A binder for this site on an acyl-CoA dehydrogenase family protein from Sphingobium had two kinds of chemistry to satisfy. Several target helices presented leucine, isoleucine, methionine and aromatic side chains that offered nonpolar packing, while serines and charged residues beside them needed either water or a polar partner.

Target sequence: MASQPLSRDATTPSPPPPVSADLLDRITRQLAETAEHYDRSGEFPRANFDLLAREGLIGLTVPRDLGGRGAALSEAIRVLGAVAKGEPSTALILFMTYHYHATPARARNWPQSIYERLAREAVA

Starting minibinder, 71 residues: SKEEKRERMLKLLKEFTEEFEEEIDEDEEESEEEKEEMKARLKEVAEIFFKKIEEGGSPMMNKIIDIFIEQ

All structures and binding outcomes described here were computed predictions, and none was measured.

The starting binder used three helices. On the first, L13, F16 and F20 gathered around target F95. The second ran from target L73 toward P88 and L92, and the third reached from the target loop at G42 to R117 and L118. Each round altered the best design so far, called the reference, and substitutions were carried forward only when the prediction improved.

Round 1 tested F49->E + F68->L. Binder F49, on helix 2, lay against target A91, L92 and F95, while binder F68, on helix 3, met target M96, Y100 and W110. The pair was expected to leave affinity about intact, and the starting design remained the reference. E49 now touched target P88, and L68 kept only M96. Binder M60 and K63 picked up target A122, which may have offset some loss, but the contacts did not fully explain why both rings could go.

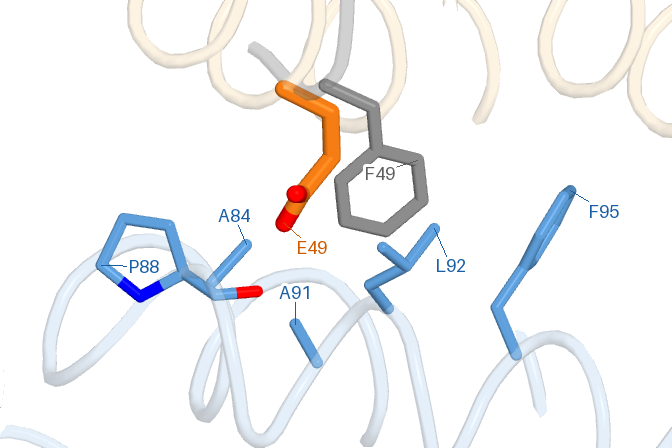
Binder F49->E, with the old side chain in gray, the new one in orange, and target A84, P88, A91, L92 and F95 in blue. Throughout, dashed lines are the polar contacts of just the one model drawn; some don't hold up in repeat predictions, and the text doesn't count them.

Round 2 made E30->D in a binder loop, where the glutamate had only grazed target S74. Relative to the reference, this gave an equivalent predicted binder, and it was not kept. The aspartate had no lasting target contact. Shortening a marginal side chain while preserving its charge probably changed little.

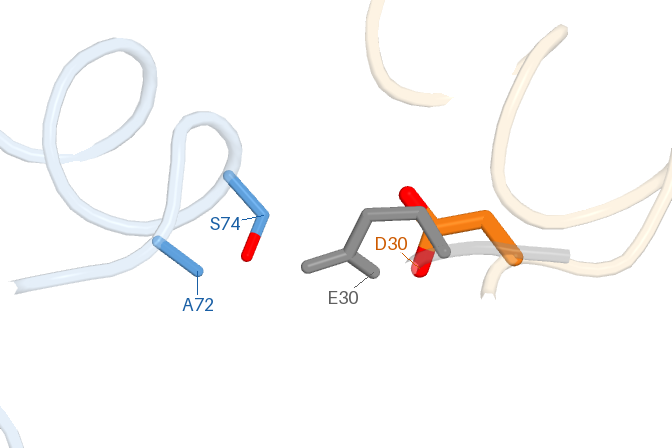
Binder E30->D near target A72 and S74.

Round 3 combined D27->N + K63->Y. Binder D27 sat in a loop without a stable target partner, and K63, on helix 3, brushed target L118, E121 and A122. The variant matched the reference in predicted binding and was set aside. Neither new side chain settled on the target, so the added aromatic ring apparently found no surface to cover.

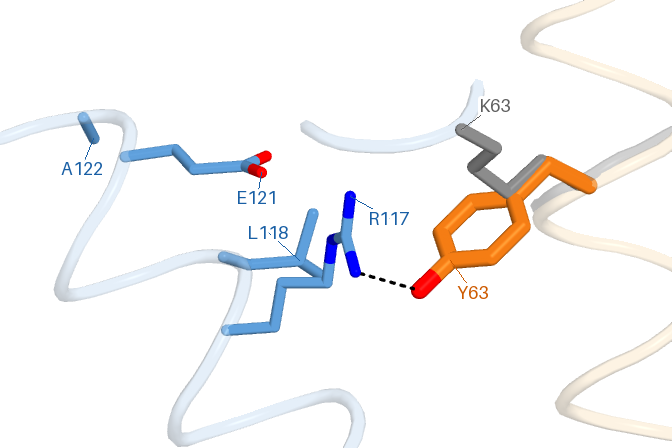
Binder K63->Y with target R117, L118, E121 and A122.

Round 4 introduced V45->T on helix 2, where the valine rested on target L80. The substitution was predicted to raise binding and became part of the reference. T45 kept L80 and added target G81. Elsewhere, binder E19 gained a salt bridge to target R106, while binder E70 lost its bridge to R117. Threonine has nearly the shape of valine, and its hydroxyl may have suited the backbone left accessible at a glycine.

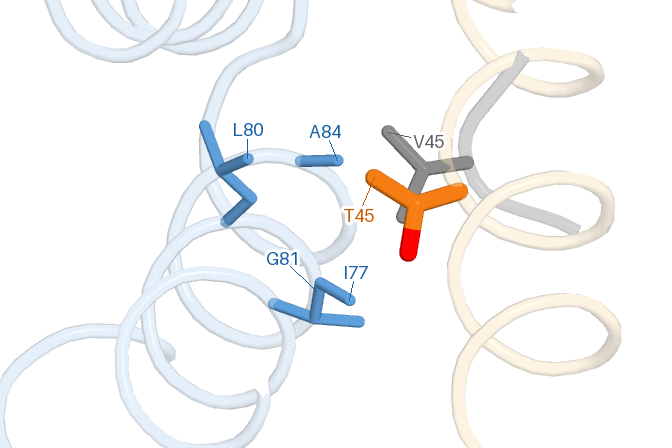
Binder V45->T beside target I77, L80, G81 and A84.

Round 5 tried L13->F + E19->D, both on helix 1. Binder L13 contacted target L92, F95 and M96, and binder E19 hydrogen-bonded to target H99 and paired with R106. Predicted affinity was reduced, and the pair was dropped. F13 touched only L92, while D19 stayed against H99 but lost both polar interactions. The ring may have fitted poorly, or the shorter acid may have fallen short of its partners; this round could not separate the two.

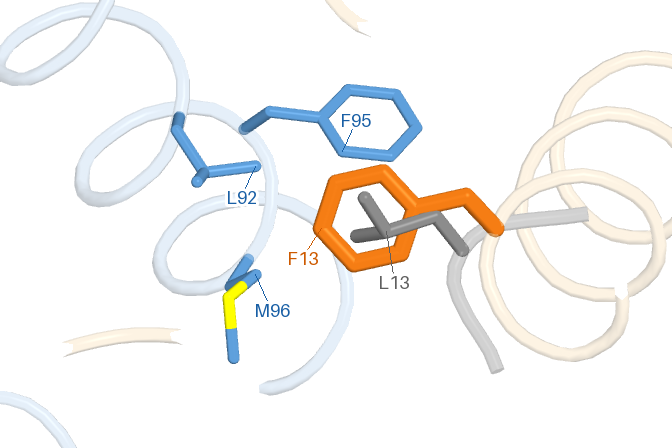
Binder L13->F with target L92, F95 and M96.

Round 6 tested L13->F + F20->D, changing the same leucine along with the helix 1 ring that covered target L73, I77 and F95. The computed effect on binding was unfavorable, and the reference stood. F13 reached only F95. D20 retained L73 and hydrogen-bonded to target H99, while binder E19 lost its own bond to that histidine. Placing a charge on a nonpolar patch was a plausible cost. The recurrence of L13->F also cast suspicion on bulk at position 13, although it was never tested alone.

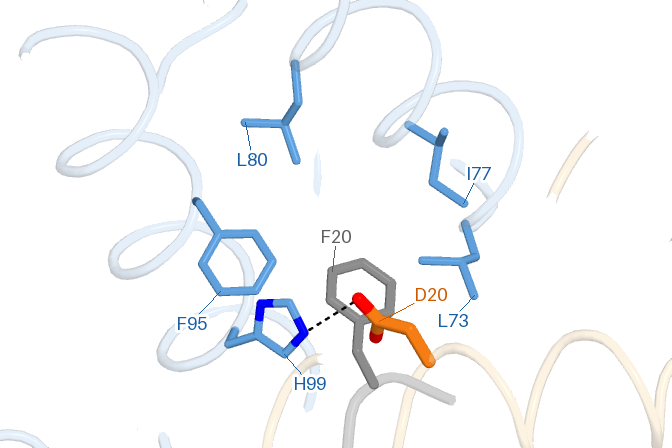
Binder F20->D among target L73, I77, L80, F95 and H99.

Round 7 made F68->I on helix 3, where the ring then lay against target M96, W110 and I114. The substitution was expected to leave affinity essentially intact and was not adopted. I68 held M96 and W110, suggesting that a smaller hydrophobic side chain could do much of the ring's work.

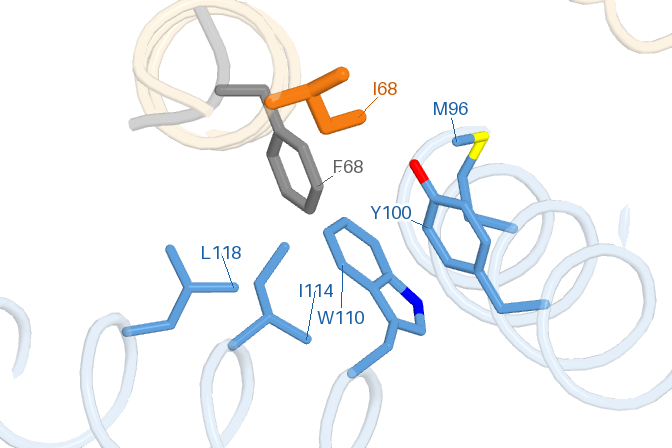
Binder F68->I with target M96, Y100, W110, I114 and L118.

Round 8 placed P59->K at the start of helix 3, where the proline made only glancing contact with target D39, R40 and G42. Relative to the reference, this made a better predicted binder, and it was carried forward with T45. K59 formed a backbone-to-backbone hydrogen bond with target D39 and lay along R40 and S41. Binder S58 also gained a hydrogen bond to D39, and binder M60 and K63 reached target Y38 and G42, respectively. Proline lacks an amide hydrogen and restricts the main chain, so the gain may have owed more to its removal than to the lysine's charge.

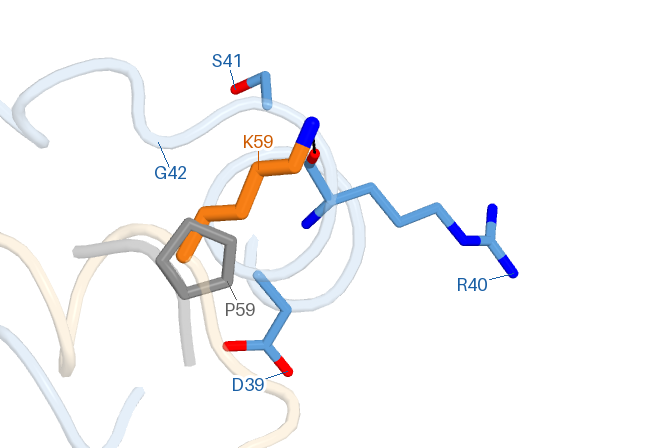
Binder P59->K beside target D39, R40, S41 and G42.

Round 9 tried G57->K in the preceding binder loop, where the glycine skimmed target D39. The variant was predicted to match the reference and was not retained. K57 likewise only skimmed D39, so the new positive charge apparently went unused despite the nearby acid.

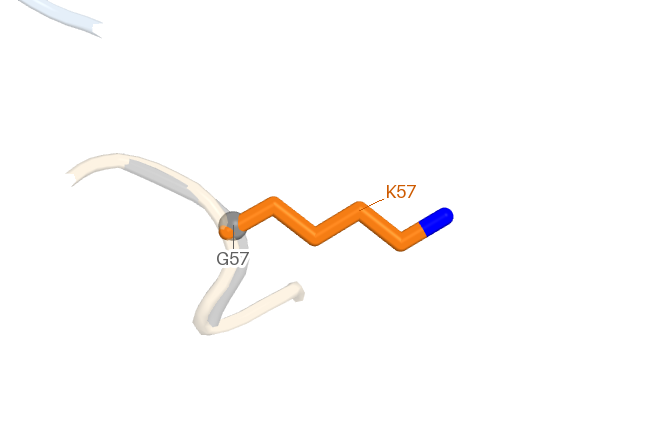
Binder G57->K, with no target residue near enough to be drawn.

Round 10 combined M38->T + F68->I. Binder M38, on helix 2, touched target L73, S74 and I77, and binder F68 now touched target M96 and L118. Introducing the pair was predicted to raise binding, and both entered the reference. T38 kept S74 and I77, and I68 met M96 and W110. Binder L12 and F16 also gained contact with target W110, and binder F20 with target Y98, as though the smaller side chains had let helix 1 settle differently. The neutral result for F68->I in round 7 pointed toward M38->T or the combination, but the reference had changed since then.

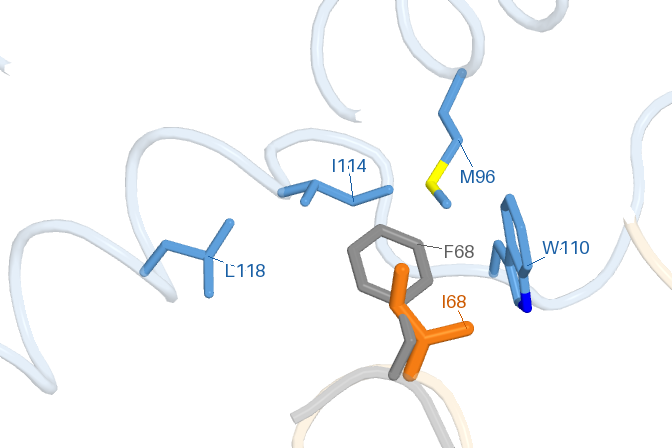
Binder F68->I with target M96, W110, I114 and L118.

Round 11 made I64->L on helix 3, at a position enclosed by target S89, L92, I93 and L118. Modelled affinity was about unchanged, and the isoleucine stayed. Leucine reached the same residues, which suggested that this patch accepted either branching pattern at the same size.

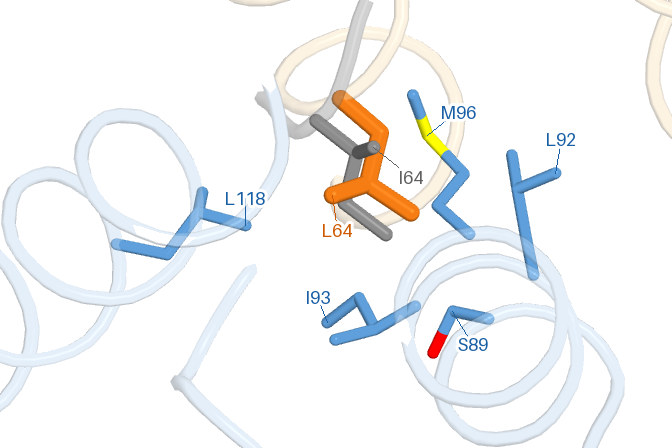
Binder I64->L among target S89, L92, I93, M96 and L118.

Round 12 tested R41->N on helix 2, where the binder's arginine leaned on target R78. The computed effect on binding was neutral, and the substitution was left out. N41 made only faint contact with target I77 and R78. Any packing lost may have been balanced by removing one of two neighboring positive charges.

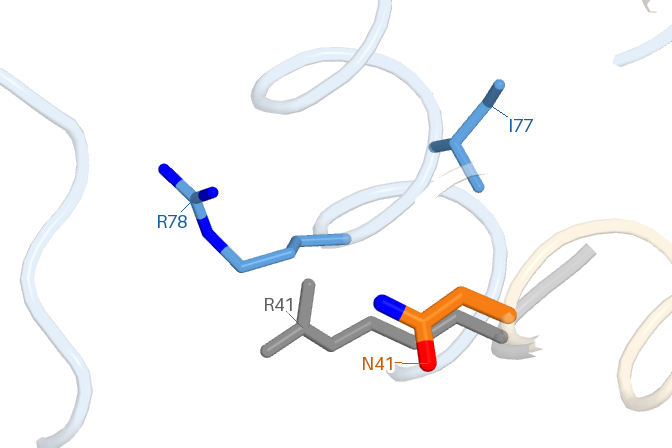
Binder R41->N near target I77 and R78.

Round 13 introduced L13->V on helix 1, where the leucine by then contacted target L92 and F95. The substitution was expected to raise affinity and joined the reference. V13 touched only F95, while binder I48 gained target K85. The local contacts did not explain the improvement. A compact, beta-branched side chain may have allowed the surrounding helices to seat more comfortably.

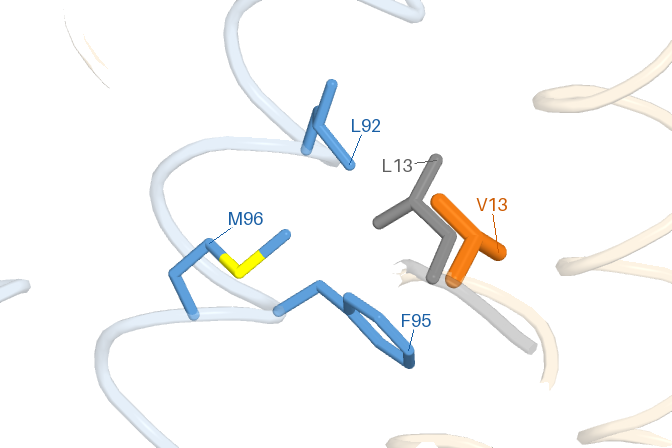
Binder L13->V with target L92, F95 and M96.

Round 14 made M61->T on helix 3, where the methionine lay over target P88 and L92. Relative to the reference, the result was an equivalent predicted binder, so methionine was retained. T61 instead hydrogen-bonded to target S89, including through the backbone, and binder I64 picked up L92. The polar bonds seemed to repay the lost packing without exceeding it.

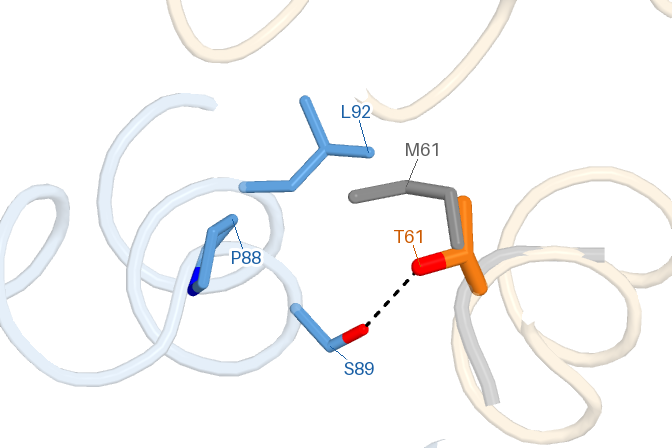
Binder M61->T beside target P88, S89 and L92.

Round 15 tried V13->I, enlarging the valine that rested on target F95. This binder matched the reference in the prediction, and valine stayed. I13 touched both L92 and F95, as leucine had. Since isoleucine and leucine are the same size, branching near the backbone may have mattered more here than smallness alone.

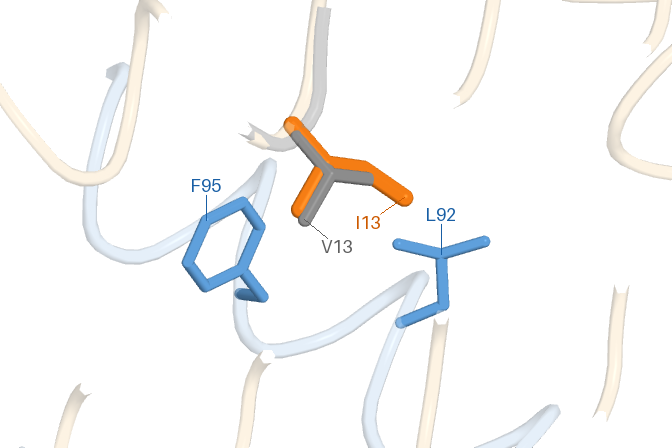
Binder V13->I with target L92 and F95.

Round 16 combined I48->E + F49->D on helix 2. Binder I48 covered target A84, K85 and P88, and binder F49 covered target A91, L92 and F95. Introducing the pair was predicted to lower binding sharply, and it was discarded. E48 kept only A84 and D49 only L92, while binder E19 and I68 lost packing against target H99 and M96, respectively. Adjacent carboxylates on a mostly nonpolar surface probably paid heavily for shedding water. Glutamate at 49 had been tolerated in round 1, however, so the cause could have been the loss of I48, the shorter aspartate or the doubled charge.

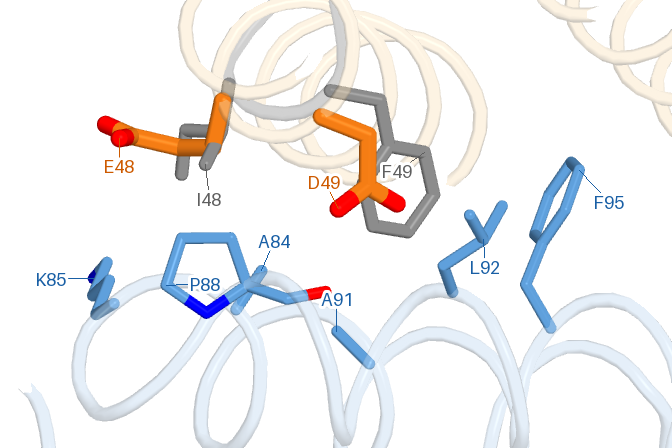
Binder I48->E + F49->D with target A84, K85, P88, A91, L92 and F95.

Round 17 tested M60->L on helix 3, where the methionine nestled among target Y38, G42, P45 and S89. Predicted affinity was effectively unchanged, and the reference was kept. L60 had the same partners, implying that nonpolar bulk mattered more than the sulfur.

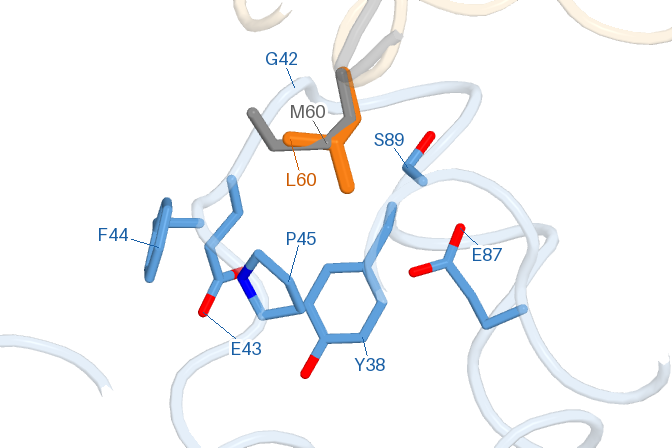
Binder M60->L among target Y38, G42, F44, P45 and S89.

Round 18 placed Q71->P at the binder's C-terminus, which lightly touched target W110, S113 and R117. The modelled effect on binding was neutral, and the proline was not adopted. P71 had no persistent target contact, and the end of the chain probably contributed little in either form.

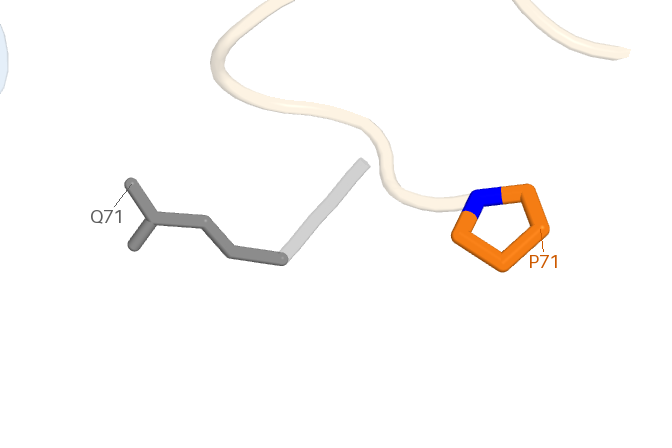
Binder Q71->P, with the old binder laid onto the new pose and no target residue close enough to draw.

Round 19 made M61->I, again replacing the methionine over target P88 and L92. The substitution was expected to leave affinity roughly intact and was not kept. I61 rested on target S89 instead, and small gains and losses elsewhere appeared to cancel. As with threonine, the position seemed able to exchange partners at little cost.

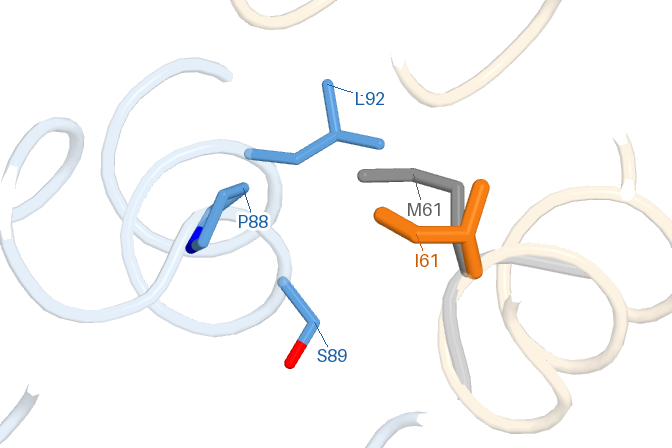
Binder M61->I beside target P88, S89 and L92.

The best design overall was the reference established in round 13, carrying L13->V + M38->T + V45->T + P59->K + F68->I. It was predicted to bind far better than the starting design, and its interface was modelled with confidence.

Final sequence: SKEEKRERMLKLVKEFTEEFEEEIDEDEEESEEEKEETKARLKETAEIFFKKIEEGGSKMMNKIIDIIIEQ

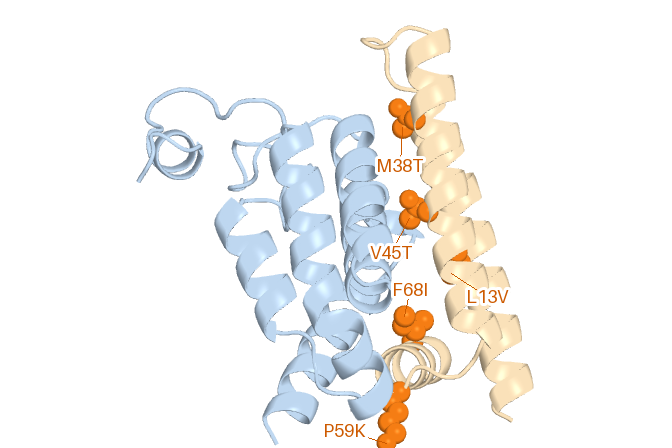
The whole final complex, with the target in pale blue, the binder in pale orange and the side chains that differ from the start as orange spheres.

Taken together, the predictions favored a closely fitted nonpolar core over target L92, F95, M96 and W110, without rewarding bulk for its own sake. Binder F16 and F20 supplied aromatic packing, and position 13 did best with valine or isoleucine. On helix 2, I48 and F49 covered the target from A84 to F95. Threonine was favored at binder position 45, beside target G81, and at 38 when introduced with I68. Helix 3 carried medium-sized hydrophobic residues, with methionine or leucine at 60 and isoleucine or leucine at 64.

Around that core, the favored designs kept binder E19 within reach of target H99 and R106, and had lysine in place of proline at 59, where the backbone could bond to target D39. Binder positions 27, 30, 41, 57, 61, 63 and 71 tolerated the substitutions tried but gained nothing. The predictions argued against acids at both 48 and 49, and against phenylalanine at 13 combined with aspartate at either 19 or 20.